Designing a nanobody against a Nocardioides ACT domain-containing protein

The target is an ACT domain-containing protein from Nocardioides, possibly just one domain of it: MTILRARAVDGNAMLTRLASVLGPFSIGHFEYVVGSGDDVLVVIGVRGDAWQARRVAAKVDRLIGVHDVVVEEAVDAAS

Our starting nanobody is: DVQLVESGGGLVQPGGSLRLSCAASESIVSIYTMAWYRQGPGEQRELVAVILSNGKPLYADSVKGRFTISRDNAKNMVYLLMSNLRPEDTAVYYCNRLNVGPWGQGTQVTVSS

Computed backbone of the complex, before any changes:
Amino acid sequence: MTILRARAVDGNAMLTRLASVLGPFSIGHFEYVVGSGDDVLVVIGVRGDAWQARRVAAKVDRLIGVHDVVVEEAVDAAS
Amino acid sequence: DVQLVESGGGLVQPGGSLRLSCAASESIVSIYTMAWYRQGPGEQRELVAVILSNGKPLYADSVKGRFTISRDNAKNMVYLLMSNLRPEDTAVYYCNRLNVGPWGQGTQVTVSS
């Protein structure tokens, strides 16, 4: 499972728009944490290889109100 | 805002071990994904390990099998146990919520013979 992290602006159905992008992918972890103001930290665990996570990140990055999308290349401790 | 304070760094010989600690000022460790990053001289800050909000650990390939991230929710602590240290692990180590908000001063780890 590979993690991506994005920053977003809460509102304008942001959670619904994220869900629409994520629907075709196998998601193992999802966090949507509203900070101060309407700033949101989104953490998405994509099952599969890092290439799948990069595909998800590219789609998420195209959403209006989303920025600073980063794929965090970390893997399960059980190897 | 939440304060994050790193500690436990030092000078160690190759093959040695250290445990880093990250103290949070509020009860956030069980709610948010937390991570350790490191920055060597003249390098960009890089991800080392992640502990997801559900407690699942993930690691960068360079440290997998040598480092262990853990947490103590009651104490608001995140830990990084580093084993079999190498000179290339020399860096300032930081904890953070996945590169969000203010960074602490970090804790220096130096691996040298």

The site spans the target's strand residues Ile3, Arg5, Arg7, His29, Glu31, Val33, Leu41 and Val43, along with Met1 and the tail from Glu72 onward. Both chains are numbered sequentially, without antibody numbering. Every structure and outcome here is a computed estimate, and nothing has been measured. Each trial alters the working design, the best binder so far.

Does changing threonine 33 to serine and leucine 58 to tyrosine make this binder stickier? Yes, it is predicted to be stickier. In CDR1, Ser33 keeps one hydrogen bond to the target's Glu31 but loses the backbone one. In CDR2, Tyr58 still lies against the target's Val75 and Asp76, trading Ile3 and Ala74 for Met1 and Ala77. A broad ring may suit this tail, though neither change can claim the credit alone. Both enter the working design.

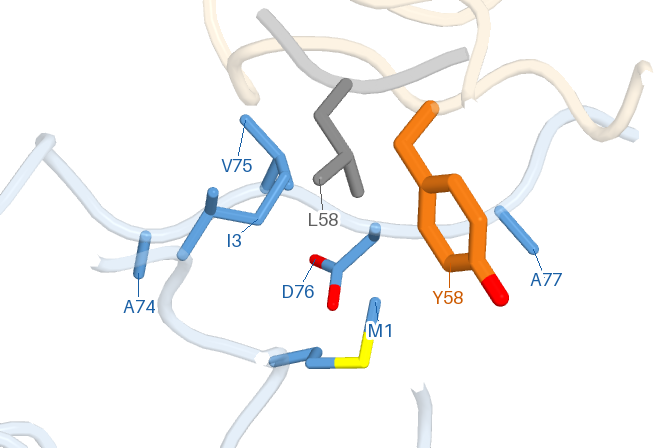
Leucine 58 to tyrosine, with the old side chain gray, the new one orange, and target residues including Met1, Val75 and Asp76 blue. Throughout, dashed lines are the polar contacts of just the one model drawn; the text goes by what most predictions agree on, which may be fewer bonds.

Does serine 33 to arginine reduce binding? Yes, predicted binding falls sharply. Serine hydrogen-bonds to the target's Glu31, whereas the arginine variant finds no reliable pose. Opposite charges look attractive, but there may be no room for so long a side chain.

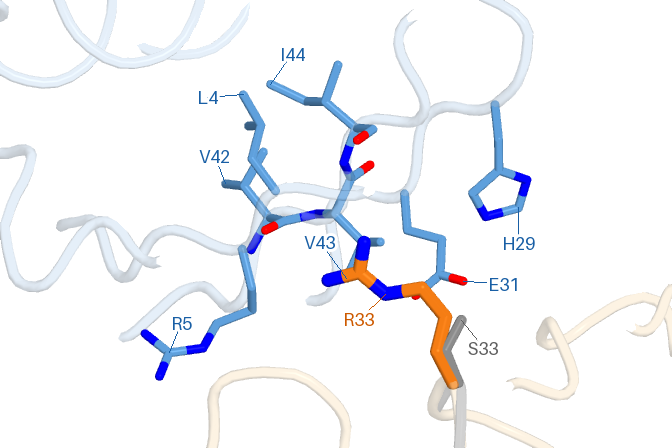
Serine 33 to arginine, overlaid on the earlier pose near the target's His29, Glu31 and Val43.

Is the binder better, worse or equivalent with leucine 98 to arginine? Much worse, by prediction. This CDR3 leucine rests on the target's Ile3, Arg5 and Val43, and the variant cannot be placed with confidence. A positive charge probably suits neither the greasy surface nor the neighbouring arginine.

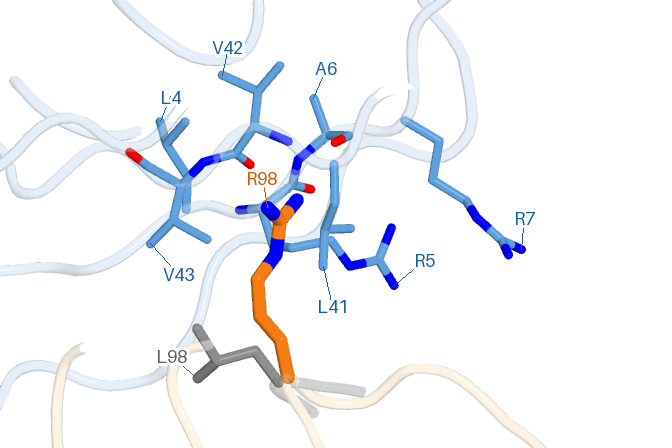
Leucine 98 to arginine, overlaid on the earlier pose near the target's Arg5, Leu41 and Val43.

Do leucine 52 to threonine and serine 53 to asparagine make it stickier? No, it is modelled as far less sticky. In CDR2, Leu52 touches the target's His29 and Ser53 hydrogen-bonds to its Glu31. With both replaced the pose is uncertain, and either change could be responsible.

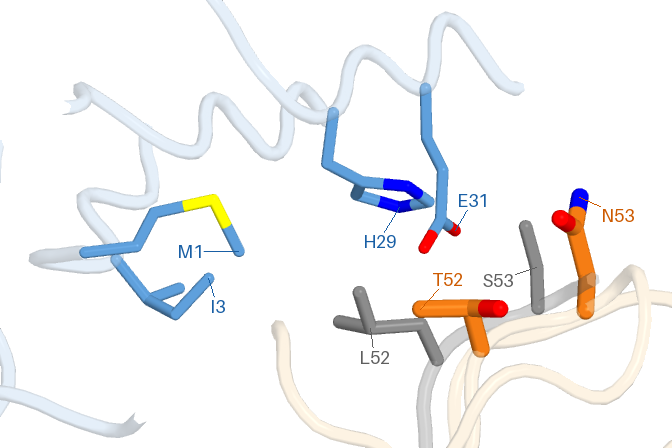
Leucine 52 to threonine and serine 53 to asparagine, near the target's His29 and Glu31.

Do leucine 52 to tyrosine and asparagine 99 to aspartate weaken binding? Yes, greatly, the prediction says. The original residues meet the target's His29 and, through a backbone hydrogen bond, its Arg5. Aspartate might seem a natural partner for arginine, but paired with the bulkier tyrosine it yields no dependable complex.

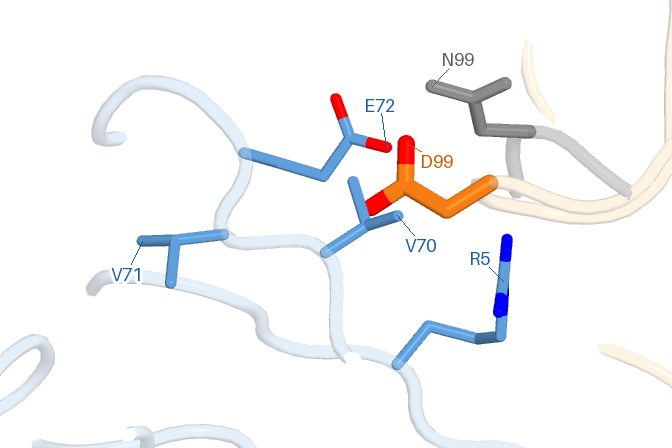
Asparagine 99 to aspartate, overlaid on the earlier pose near the target's Arg5 and Glu72.

How does tyrosine 58 to phenylalanine compare? It gives a far worse predicted binder. The ring keeps the target's Met1, Val75 and Asp76 and swaps Ala77 for Ile3, while the binder's Tyr37 and Leu47 lose contacts with the tail. Only a hydroxyl is gone, and it shows no hydrogen bond to the target, so the contacts leave the size of the loss unexplained.

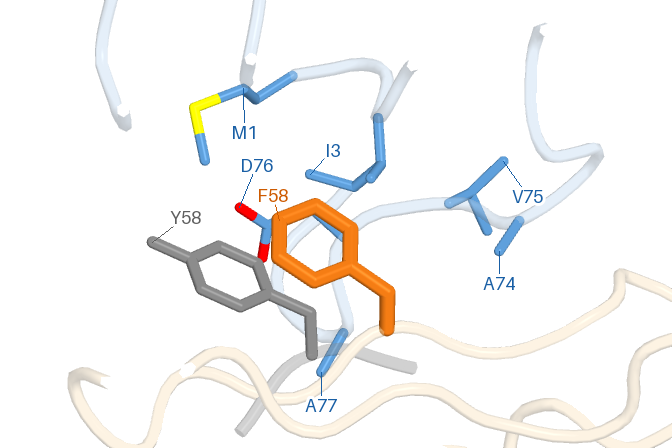
Tyrosine 58 to phenylalanine, beside the target's Met1, Ile3 and Ala74 to Ala77.

Is the binder stickier with tyrosine 32 to serine and tyrosine 58 to valine? No, its computed grip is much weaker. Tyr32 covers the target's Val33 and Leu41, but serine only grazes Glu31 and Leu41. Val58 reaches just the target's Ala74, and the binder's Tyr59 loses its backbone bond to Asp76. Removing two rings probably leaves too little surface in contact.

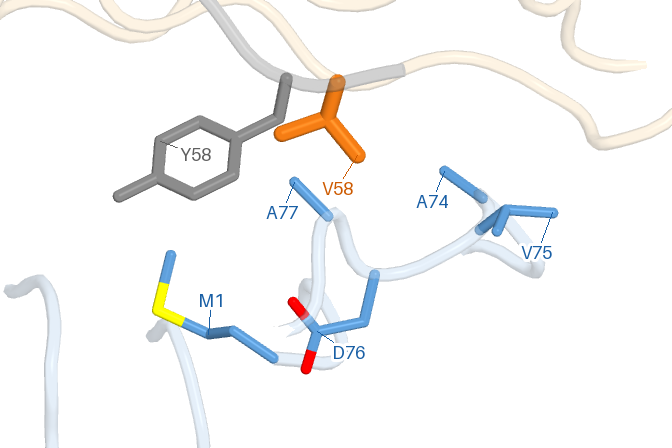
Tyrosine 58 to valine, beside the target's Met1 and Ala74 to Ala77.

Do valine 50 to leucine and serine 53 to aspartate cost any binding? Yes, a great deal is expected to go. Val50 sits against the target's Ile3 and Ser53 bonds to its Glu31; the variant has no convincing pose. Aspartate would put acid beside acid, although crowding by leucine may also contribute.

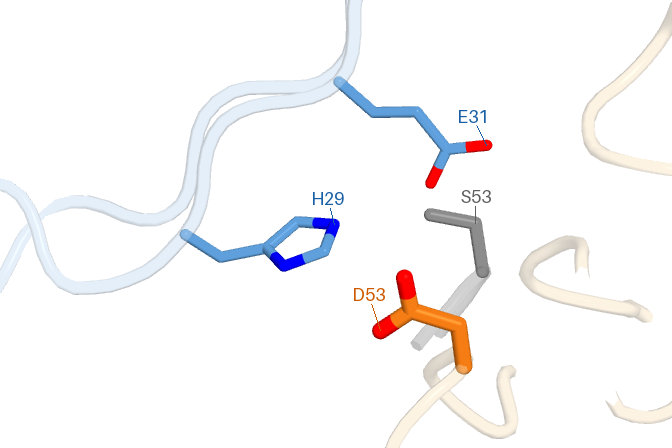
Serine 53 to aspartate, near the target's His29 and Glu31.

Are we better or worse off with leucine 52 to glycine and tyrosine 58 to isoleucine? Far worse off, in the model, which cannot settle on a complex. Glycine has no side chain to offer the target's His29, and isoleucine probably cannot span the tail as the ring does.

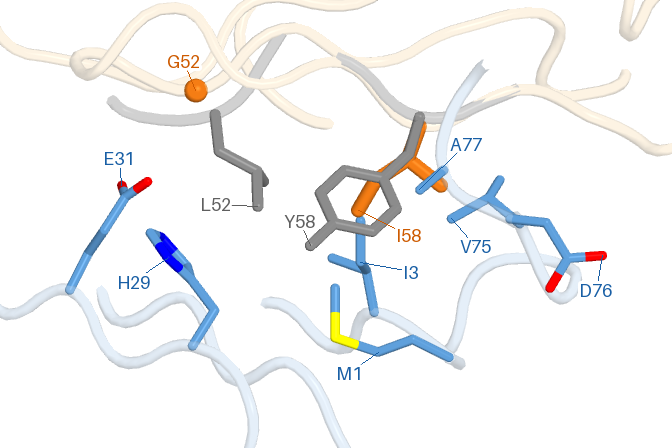
Leucine 52 to glycine and tyrosine 58 to isoleucine, overlaid on the earlier pose near the target's His29, Val75 and Asp76.

Do serine 33 to isoleucine and tyrosine 59 to phenylalanine tighten the hold? No, the predicted hold is much looser. Ile33 touches the target's Glu31 and Val43 but loses serine's hydrogen bond. Phe59, in CDR2, retains the backbone bond to the target's Asp76 and the contact with Ala78. That makes position 33 the likelier cause, though it is not isolated.

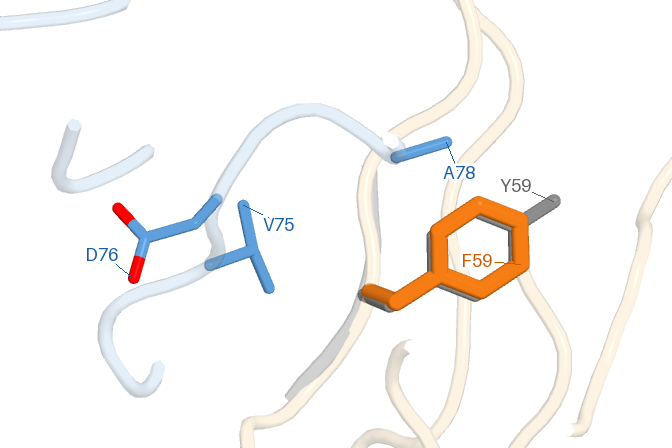
Tyrosine 59 to phenylalanine, beside the target's Val75, Asp76 and Ala78.

Does serine 33 to aspartate lower affinity? Yes, computed affinity drops steeply, and no clear pose remains. A hydroxyl that can donate a hydrogen bond to the target's Glu31 becomes a carboxylate that presumably repels it.

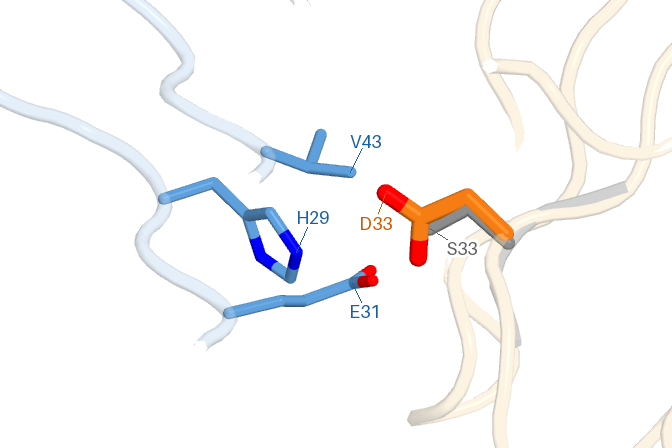
Serine 33 to aspartate, overlaid on the earlier pose near the target's His29, Glu31 and Val43.

What is the verdict on leucine 98 to aspartate with asparagine 99 to valine? A worse binder is predicted. Asp98 forms a salt bridge with the target's Arg7 and touches Leu41, abandoning Ile3, Arg5 and Val43. Val99 meets the target's Arg5 and Val70 but loses the backbone bond. CDR3 appears to shift, and the new charge pair seemingly fails to repay the lost packing.

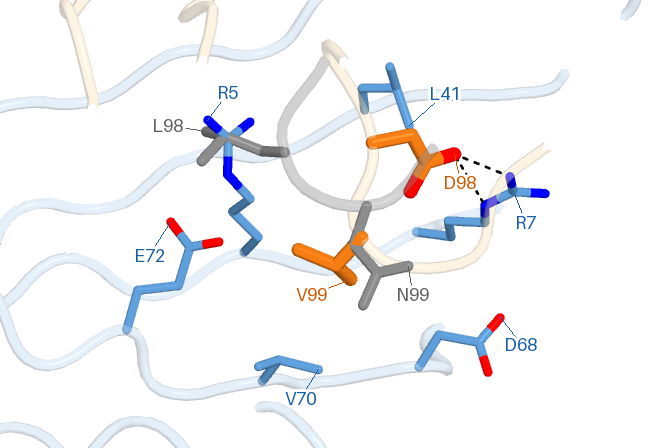
Leucine 98 to aspartate and asparagine 99 to valine, with the old binder overlaid on the new pose near the target's Arg5, Arg7 and Leu41.

Do tyrosine 32 to leucine and valine 50 to asparagine add stickiness? No, the forecast is far less sticky, with no trustworthy pose. A ring on the target's Val33 and Leu41 shrinks, and a nonpolar contact with its Ile3 turns polar. Either could undermine the fit.

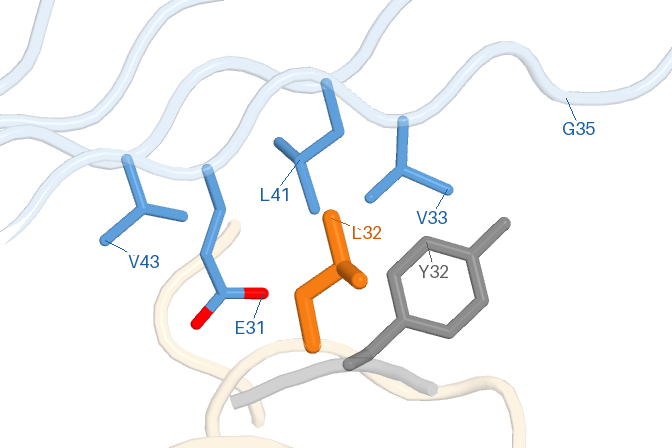
Tyrosine 32 to leucine, near the target's Val33, Leu41 and Val43.

Does leucine 52 to threonine, by itself, reduce binding? Yes, predicted binding falls heavily, and the pose is unresolved. This change therefore does harm without the asparagine at 53 that accompanied it earlier. Threonine may be too short and polar to lie against the target's His29.

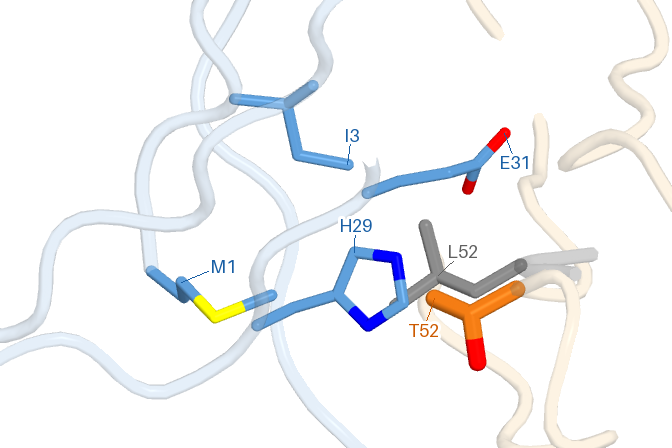
Leucine 52 to threonine, near the target's Ile3, His29 and Glu31.

How do leucine 52 to glutamine and tyrosine 58 to leucine rate? Much worse, as computed, with no firm placement. Glutamine brings a polar tip to the target's His29, while leucine takes the ring off the tail. The starting design docks with Leu58, which casts suspicion on glutamine without proving it responsible.

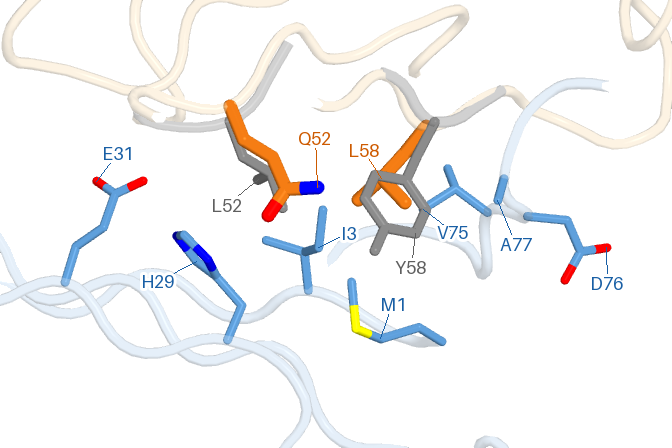
Leucine 52 to glutamine and tyrosine 58 to leucine, overlaid on the earlier pose near the target's His29, Val75 and Asp76.

Does valine 100 to glutamate make the binder stickier? Yes, stickier in the prediction. This CDR3 valine touches the target's Arg5 and Leu41. Glutamate gives up Leu41 but stays against Arg5 and adds a salt bridge to it, plausibly because it has both the reach and the complementary charge. Glu100 joins the working design.

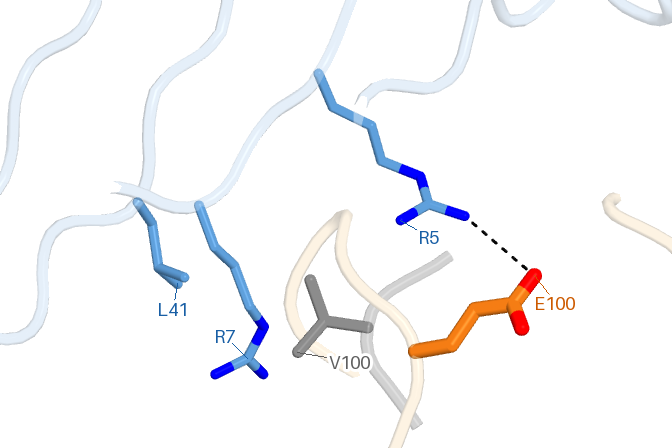
Valine 100 to glutamate, near the target's Arg5, Arg7 and Leu41.

Does glycine 101 to glutamine diminish binding? No, predicted binding holds about level. This CDR3 glycine only brushes the target's Arg7, and glutamine makes no lasting contact, so the position seems peripheral. The working design keeps glycine.

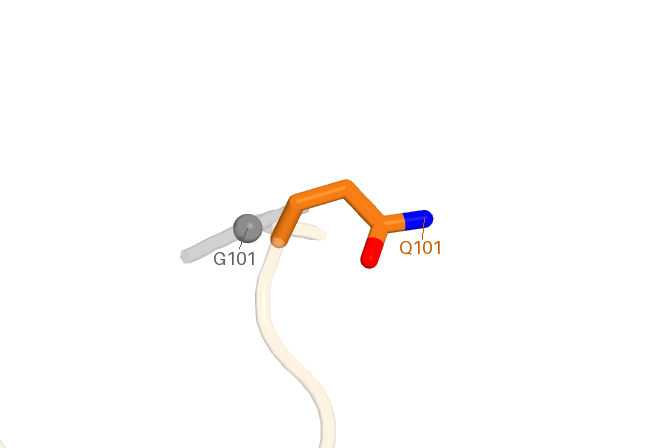
Glycine 101 to glutamine, with no target residue close enough to be drawn.

Is leucine 98 to glycine better, worse or equivalent? Far worse by prediction, and the docking becomes uncertain. The side chain covering the target's Arg5 and Val43 disappears, and the loop may grow floppier. Like the arginine and aspartate trials, this suggests a need for nonpolar bulk here.

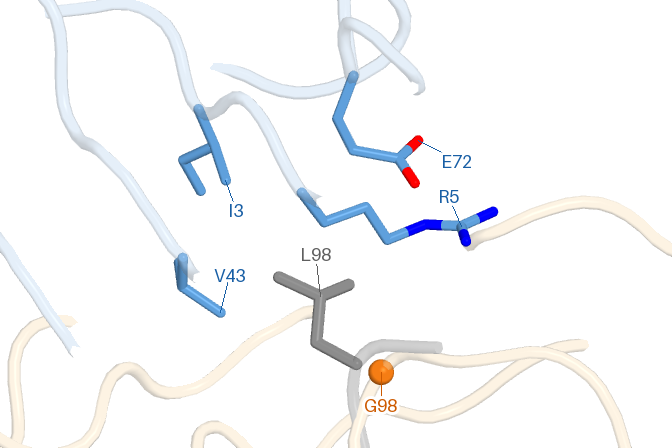
Leucine 98 to glycine, overlaid on the earlier pose near the target's Ile3, Arg5 and Val43.

Do tyrosine 58 to phenylalanine and glycine 101 to alanine give a stickier binder? No, a far less sticky one is expected. Phe58 keeps the target's Val75 and Asp76, exchanging Ile3 and Ala77 for Met1, while Ala101 has no consistent partner. The earlier loss with phenylalanine alone points to position 58.

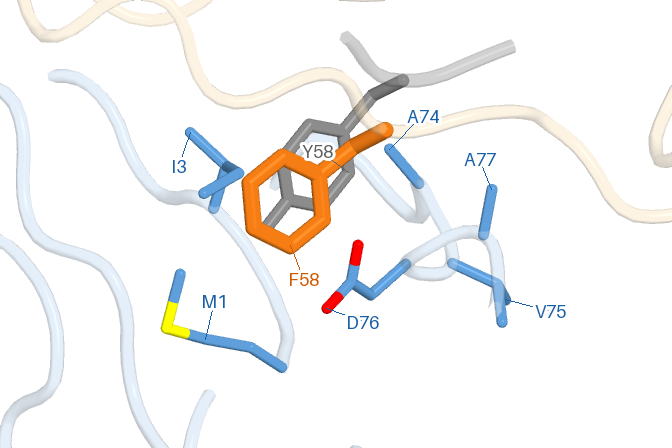
Tyrosine 58 to phenylalanine, beside the target's Met1, Ile3 and Ala74 to Ala77.

The best design carries threonine 33 to serine, leucine 58 to tyrosine and valine 100 to glutamate. It is predicted to bind far better than the start, with a confidently modelled interface: DVQLVESGGGLVQPGGSLRLSCAASESIVSIYSMAWYRQGPGEQRELVAVILSNGKPYYADSVKGRFTISRDNAKNMVYLLMSNLRPEDTAVYYCNRLNEGPWGQGTQVTVSS

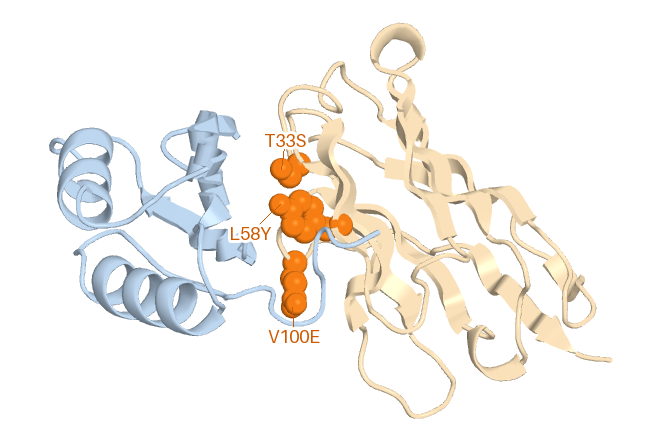
The final complex, with the target pale blue, the binder pale orange and the side chains that differ from the start as orange spheres.

So what does this target want? The predictions favor small hydroxyl side chains at binder positions 33 and 53, hydrogen-bonding to the target's Glu31. They favor leucine at 52 against its Ile3 and His29, leucine at 98 against its Arg5 and Val43, and glutamate at 100 paired with Arg5. Along the target's tail they prefer tyrosine at 58, even over phenylalanine, with the backbone of binder residue 59 bonded to Asp76. The binder's Tyr32 and Val50 supply further nonpolar packing, though they, like Ser53, are only tested in paired changes.

The predictions argue against acidic or bulky residues facing the target's Glu31, against shrinking or charging the binder's Leu98, and against replacing its Leu52 or Tyr58. Charge appears to help where it reaches an opposite charge and leaves the central packing and hydrogen bonds in place.